Side-chain changes in a minibinder against a Rho-GAP domain

The binder covered a mixed surface on the Rho-GAP domain of rat Rho GTPase-activating protein 20: an arginine-bearing loop, a positively charged helix face, a largely nonpolar patch, and a proline-containing stretch leading into acidic residues. All structures and binding outcomes described here were computed predictions, not measurements.

The target sequence was: VSLPDICENDNLPKPILDMLSFLNQKGPLTKGIFRQSANMKSCRELKEKLNSGIEVHLDCESIFVIASVLKDFLRNIPESIFSSDLYDHWVCVMDQGNDEEKINTIQRLLDQLPRANVVFLRYLFGVLHNIEQHSLSNQMTAFNLAVCIAPSILWPPASSSPELENEFTKKVSLLIQFLIENCCRIF

The starting binder, 69 residues long, was: MSEAQLDFFRLFVEKHPSKYSKEDLAQARKELAEAETFEEQYQIYKKLMGKYPLGKRFFDFLEEYFANN

This is the structural model for those sequences.
């Protein structure tokens, strides 16, 4: 389901905001956040509660479960949150000559996304940036986080050649790293 | 094994299914639905991807890529 379909006036659903809030609060203090595997049964149970509308007590959930469920939610956004139609444009951002040019291009691409997607990305990259700022405590650099989140947020269109998967992994990870490092200037 | 590596496997298999037979995909999806741990899911993807040259190529790439993470 796309973000515009589940948002009211471009406001994220409360469960999504709560997950992002807990990740922002506990993630910076959590070694290996977004990288470490979560308990699969717990992930399935949380996803079922969220889908059914049953009240969820996130303070009782492992932060690793919350991270894993958030990534699963992102992975199920049709055509990815960054838009697979813009994939070729996104991966070319890092070919720009300097950071100002890269940032300007990113902002133009963000303007082409649904507003709800941009709102989500602002929260998400704010959380990732905060985690990266505490990397000495949590062992997650901007690059580490980028590698962990990239497959959930941007992929090429289904019509693309599968022979490009290695390059996809490298190019998207570098772009996401740049977004994490520069989120204050971009959003 | 990190969850990130598994997320790349999920993405690649689910977004580019044409390089795998429909029978192998159906079997892998059934096994994935029954898996109780991420390690079990890893072994399922390893088996599926290893049967196909492009799948094995990507699997091997990710093994090396994540060896430094």
């Amino acid at each position: 389901v796309s973000l515009p379909d589940i948002c009211e006036n471009d406001n994220l659903p409360k469960p999504i905001l709560d997950m992002l809030s807990f990740l922002n609060q506990k993630g910076p203090l959590t070694k290996g956040i977004f990288r470490q595997s979560a308990n699969m049964k717990s992930c399935r149970e949380l996803k079922e509660k969220l889908n059914s509308g049953i009240e969820v007590h996130l303070d009782c959930e492992s932060i690793f479960v919350i991270a894993s469920v958030l990534k699963d939610f992102l992975r199920n956004i049709p055509e990815s949150i960054f838009s697979s139609d813009l994939y070729d444009h996104w991966v070319c951002v890092m070919d720009q000559g300097n950071d100002e040019e890269k940032i300007n291009t990113i902002q133009r691409l963000l303007d082409q996304l649904p507003r709800a997607n941009v709102v989500f990305l602002r929260y998400l990259f704010g959380v990732l940036h905060n985690i990266e700022q505490h990397s000495l405590s949590n062992q997650m650099t901007a690059f580490n986080l980028a590698v962990c989140i990239a497959p959930s947020i941007l992929w090429p269109p289904a019509s693309s050649s599968p022979e490009l998967e290695n390059e996809f992994t490298k190019k998207v990870s570098l772009l996401i790293q740049f977004l994490i490092e520069n989120c204050c200037r971009i959003f | 094994m990190s969850e990130a590596q598994l997320d790349f496997f999920r993405l690649f298999v689910e977004k580019h299914p044409s390089k795998y037979s429909k029978e192998d995909l159906a079997q892998a999806r059934k096994e994935l639905a029954e898996a109780e741990t991420f390690e079990e899911q890893y072994q399922i993807y390893k088996k599926l991807m290893g049967k196909y040259p492009l799948g094995k190529r990507f699997f091997d790439f990710l093994e090396e890529y994540f060896a430094n993470n």

Each mutant was made from, and compared with, the best design so far, called the parent.

The A4S/L11P/F38H mutant was predicted to bind far worse. In the parent, binder Ala4 lay against target Cys148, Leu11 against target Pro151, Trp155 and Phe168, and Phe38 against target Ser37, Ala38 and Met40. The mutant could not be placed reliably, so its contacts were unknown. Proline lacks the backbone NH that a helix needs and may have disrupted the binder's first helix, although its effect was not isolated.

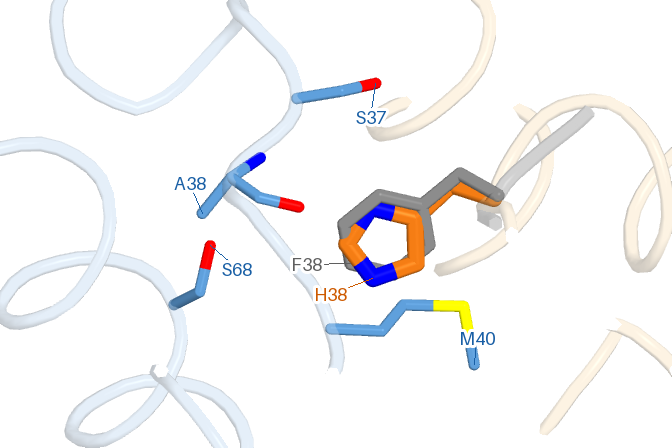
F38H is shown near target Ser37, Ala38 and Met40, with the old side chain gray, the new one orange and target residues blue. Throughout, dashed lines are the polar contacts of just the one model drawn; only those that persist from model to model count as bonds in the text.

F8H was judged beneficial in the prediction. Binder Phe8, in the first helix, had rested on target Val147, Pro151 and Thr169. Histidine stayed against the proline and formed a hydrogen bond to the valine's backbone, while binder Ala4 gained a backbone hydrogen bond with target Arg35. A ring able both to pack and to donate a hydrogen bond apparently suited this site. This mutant became the parent.

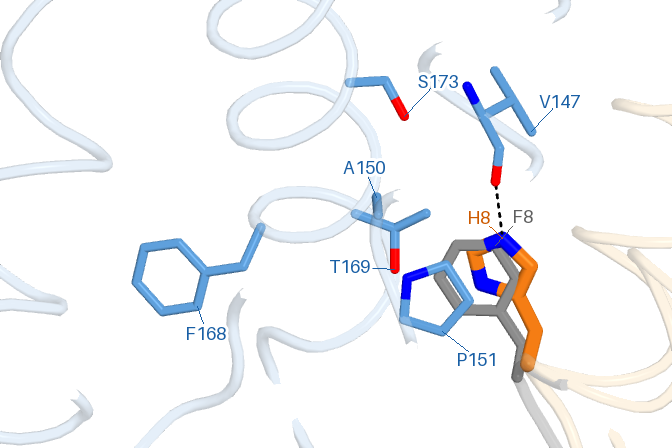
F8H is shown with target Val147, Pro151 and Thr169.

F38N/Y52M/Y65S yielded a looser predicted binder. In the binder's third helix, Asn38 hydrogen-bonded to target Ser37 but gave up the packing on target Ala38 and Met40. Binder Met52, in a loop, touched target Pro162 as tyrosine had. In the fourth helix, Ser65 kept none of the tyrosine's contacts with target Phe143, Val147 and Lys170. Lost nonpolar contact at either end of this set could explain the decline.

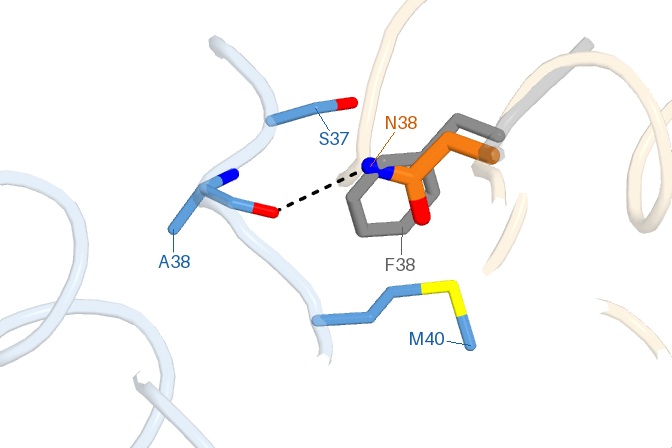
F38N appears beside target Ser37, Ala38 and Met40.

L54I amounted to a neutral change in the model. At this fourth-helix position, both isomers lay against target Pro162 and Glu163, suggesting that the placement of the branch mattered little. The parent kept its leucine.

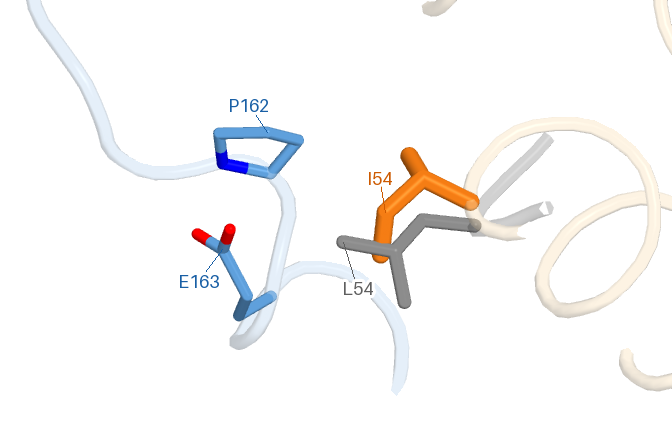
L54I is drawn with target Pro162 and Glu163.

The E3N/K19F/T37V mutant was expected to bind far worse. In the binder's first helix, Asn3 preserved hydrogen bonds with target Arg35 and Ser68 but, being uncharged, lost the salt bridge to target Lys71. In the binder's loops, Phe19 settled on target Pro162, which lysine had only grazed, and Val37 brushed target Met40 as threonine had. The missing charge pair was a plausible cause, but the loop changes could also have contributed.

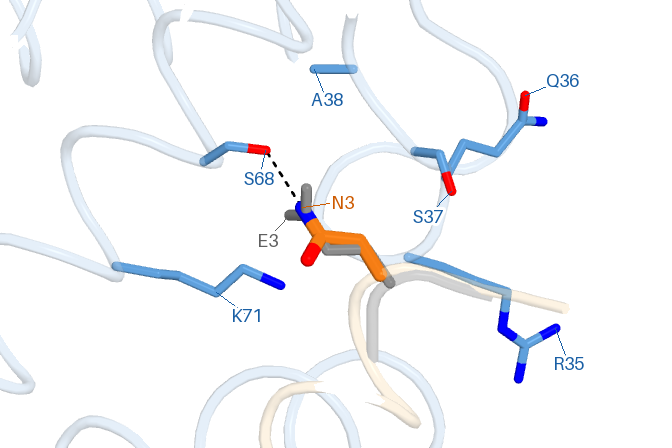
E3N is shown among target Arg35, Ser37, Ser68 and Lys71.

The computed verdict on L11F was detrimental. Phenylalanine kept the leucine's contacts with target Pro151 and Trp155 and also reached target Phe168. However, binder Asp7, Phe12 and Leu54 lost their packing on target Pro151, Pro162 and Glu163, respectively. The larger ring seemed to gain its contact at the expense of the surrounding fit.

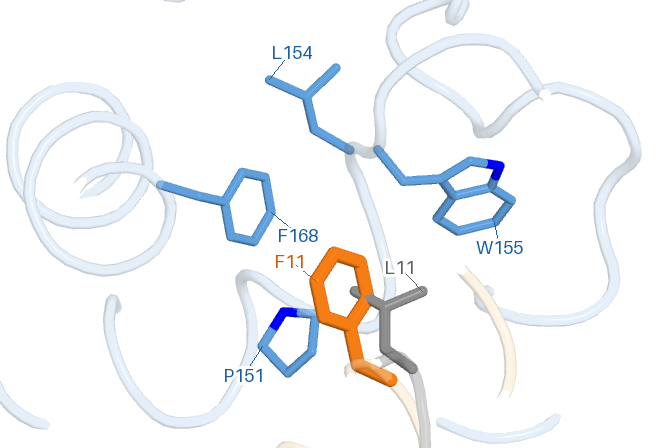
L11F appears with target Pro151, Trp155 and Phe168.

H8E gave a far looser binder in the prediction. Glutamate still touched target Pro151, but the hydrogen bond to the target's Val147 backbone disappeared, as did the backbone bonds from binder Glu3 and Ala4 to target Arg35. A carboxylate cannot donate a hydrogen bond, and its charge was probably costly in these nonpolar surroundings.

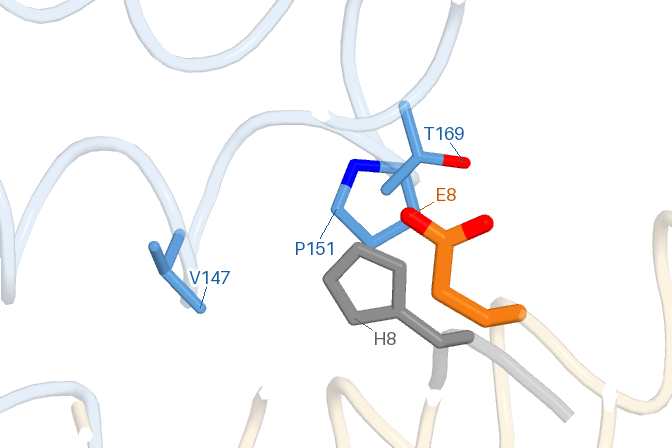
H8E is drawn beside target Val147, Pro151 and Thr169.

F12Q came out as neutral for predicted binding and was not kept. Binder Phe12, in the first helix, had covered target Pro162 and Glu165, whereas glutamine only skimmed the latter. Nearby contacts rearranged, and a new hydrogen bond from binder Lys15 to the backbone of target Arg75 may have helped offset the loss.

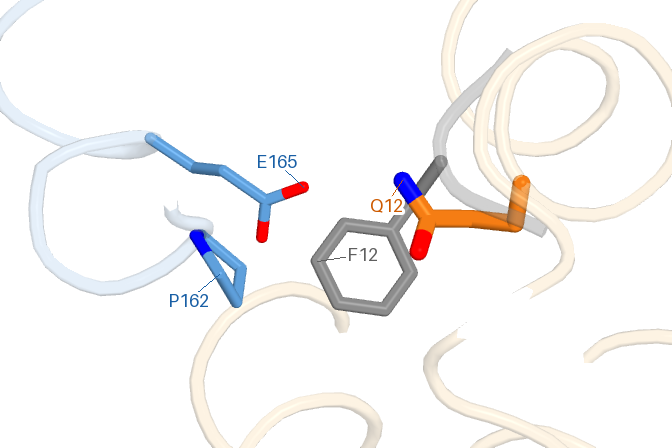
F12Q is shown with target Pro162 and Glu165.

The Y65I mutant was predicted to bind better. Binder Tyr65 had leaned on target Phe143, Val147 and Lys170, while isoleucine made only light contact with the first two, so its own contacts did not explain the gain. Elsewhere, binder Glu3 added a backbone hydrogen bond to target Ser37, Phe38 reached target Cys43, and Phe58 met target Thr169. A smaller nonpolar side chain perhaps let the whole binder seat better. This mutant became the parent.

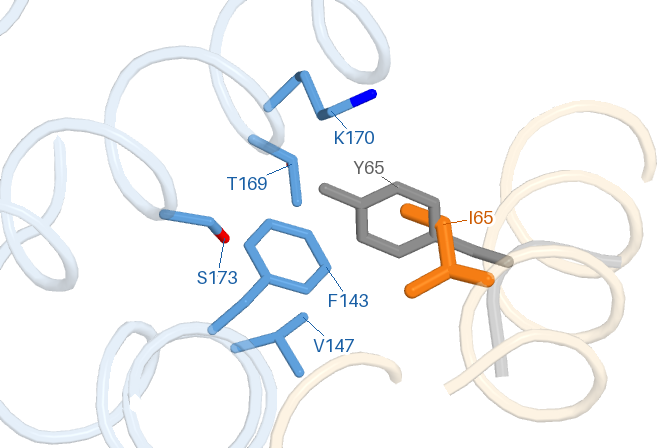
Y65I appears near target Phe143, Val147 and Lys170.

T37I was rated strongly detrimental in the model. Binder Thr37 had scarcely reached target Met40, but isoleucine lay against target Arg35, and the binder shifted position. Binder Glu3 lost hydrogen bonds with target Ser37 and Ala38. The new nonpolar contact may have favored a poorer arrangement, or the binder's loop may have needed the threonine hydroxyl.

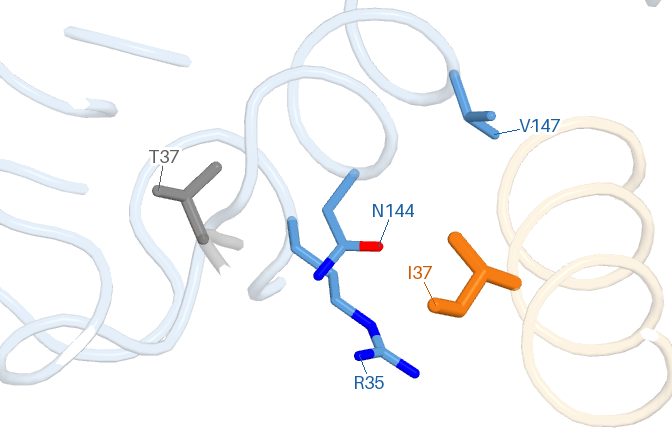
T37I is shown with target Arg35, Asn144 and Val147, with the old binder overlaid on the new pose.

R57K yielded a binder computed to be about equal to the parent. Binder Arg57, in the fourth helix, had hydrogen-bonded to the backbone of target Glu163, while lysine only brushed that residue and target Asn166. The bond apparently contributed little, and the parent stayed as it was.

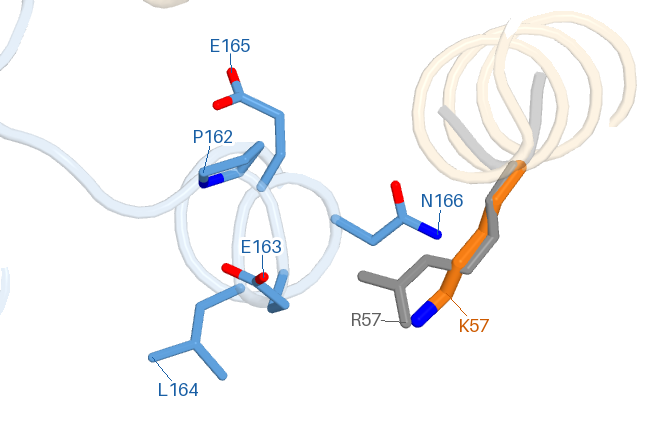
R57K is drawn near target Glu163 and Asn166.

E3A/F61Y/F66W was a predicted setback. Binder Ala3 retained the backbone bond with target Arg35 but lost the salt bridge to target Lys71 and hydrogen bonds with target Ser37, Ala38 and Ser68. In the binder's fourth helix, Tyr61 stayed on target Asn166 and Thr169, and Trp66 kept the old packing but lost a backbone hydrogen bond to target Arg35. The contacts pointed mainly to removal of the glutamate, without isolating it.

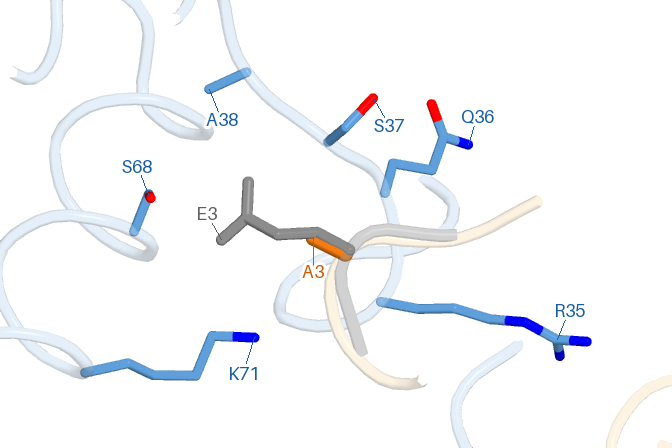
E3A appears among target Arg35, Ser37, Ala38, Ser68 and Lys71.

The R10W mutant was expected to bind worse. Binder Arg10, in the first helix, had sat near the like charge of target Arg75, and tryptophan packed against that residue instead. This seemingly favorable exchange did not explain the result. Binder Phe38 and Phe66 lost contact with target Cys43 and Cys148, respectively, hinting at a cost elsewhere.

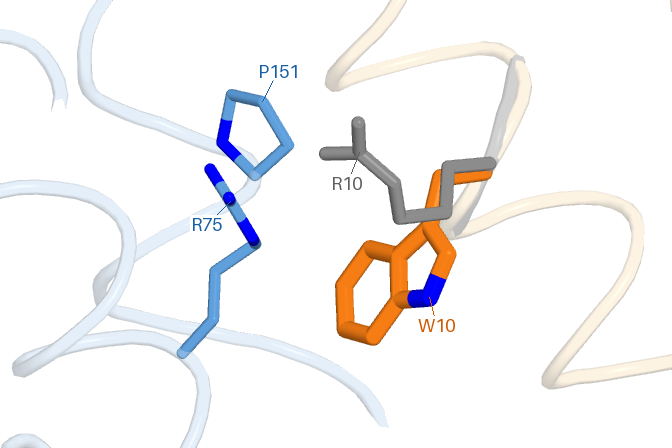
R10W is shown beside target Arg75 and Pro151.

The modelled verdict on F66A was strongly detrimental. Binder Phe66 had nestled against target Arg35, Val147 and Cys148, with a backbone hydrogen bond to the arginine. Alanine held no stable contact, and binder Ser2, Glu3 and Ala4 also lost interactions with the target's Arg35 loop. The ring probably both covered the nonpolar patch and steadied that loop against the binder.

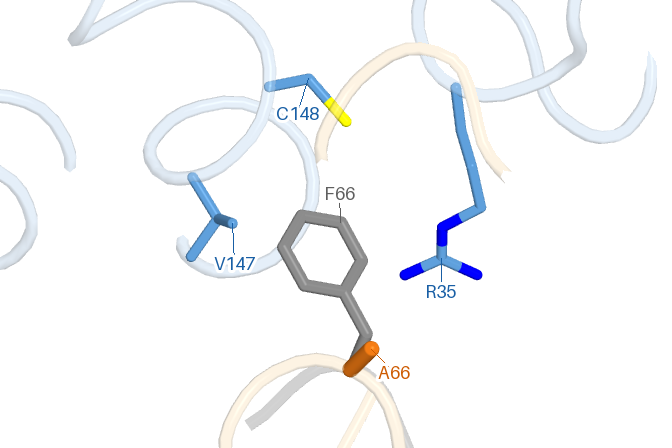
F66A is drawn with target Arg35, Val147 and Cys148.

H8Y/R10D/F38L produced a far looser predicted binder. In the parent, binder His8 had bonded to the backbone of target Val147, Arg10 had faced target Arg75, and Phe38 had covered target Ala38, Met40 and Cys43. No dependable placement emerged for the mutant, leaving the cause unresolved. Tyrosine may have been too long to replace histidine, and any attraction between aspartate and target Arg75 was not enough to compensate.

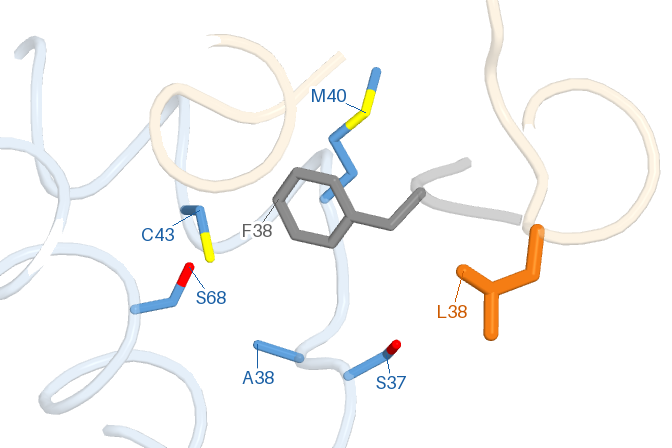
F38L is shown near target Ala38, Met40 and Cys43, with the mutant overlaid on the parent's pose.

K19V/F38M/L62I was an improvement in predicted binding. Binder Val19 rested on target Pro162 as lysine had, and Ile62, like leucine, hardly reached target Thr169 from the fourth helix. Binder Met38 stayed on target Met40 and exchanged target Ala38 and Cys43 for Ser37. Flexible methionine may have followed this surface better, and valine may have suited the proline, but no single change could be credited. All three were kept.

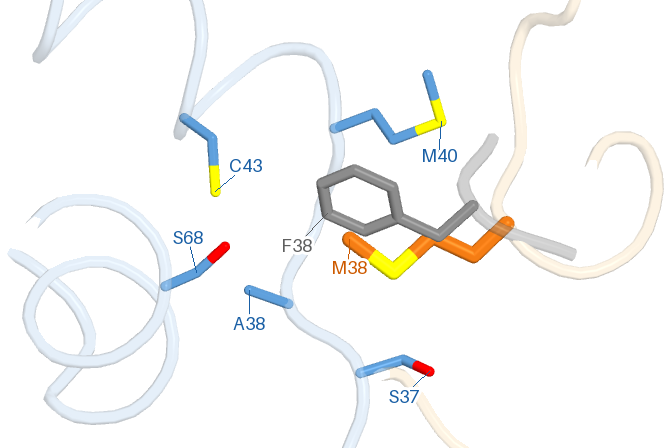
F38M appears with target Ser37, Ala38, Met40 and Cys43.

The best design overall carried F8H/K19V/F38M/L62I/Y65I and was predicted to bind far better than the start, with a confidently modelled interface. Its sequence was: MSEAQLDHFRLFVEKHPSVYSKEDLAQARKELAEAETMEEQYQIYKKLMGKYPLGKRFFDFIEEIFANN

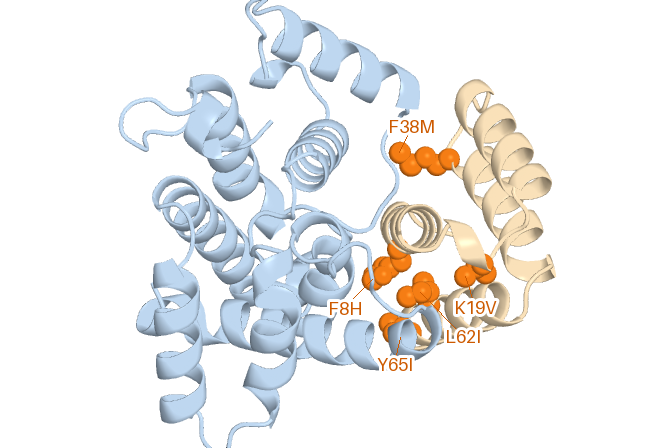
The whole final complex is shown with the target pale blue, the binder pale orange and side chains that differ from the start as orange spheres.

The predictions favored a binder that held this target mainly through its first and fourth helices. In the first, that meant acidic Glu3 and Asp7 facing target Lys71 and Arg75 (although Asp7 was never varied), a compact hydrogen-bonding ring at His8, and leucine rather than phenylalanine at position 11. In the fourth, it meant an aromatic Phe66 against target Arg35, Val147 and Cys148, beside a moderately sized nonpolar residue at binder position 65. Binder Met38 was favored only in combination, while positions 12, 54 and 57 tolerated the replacements tried. The predictions argued against glutamate at binder position 8, tryptophan at 10, isoleucine at 37 and alanine at 66 and, less certainly, against removing the charge at position 3 or placing proline within the first helix.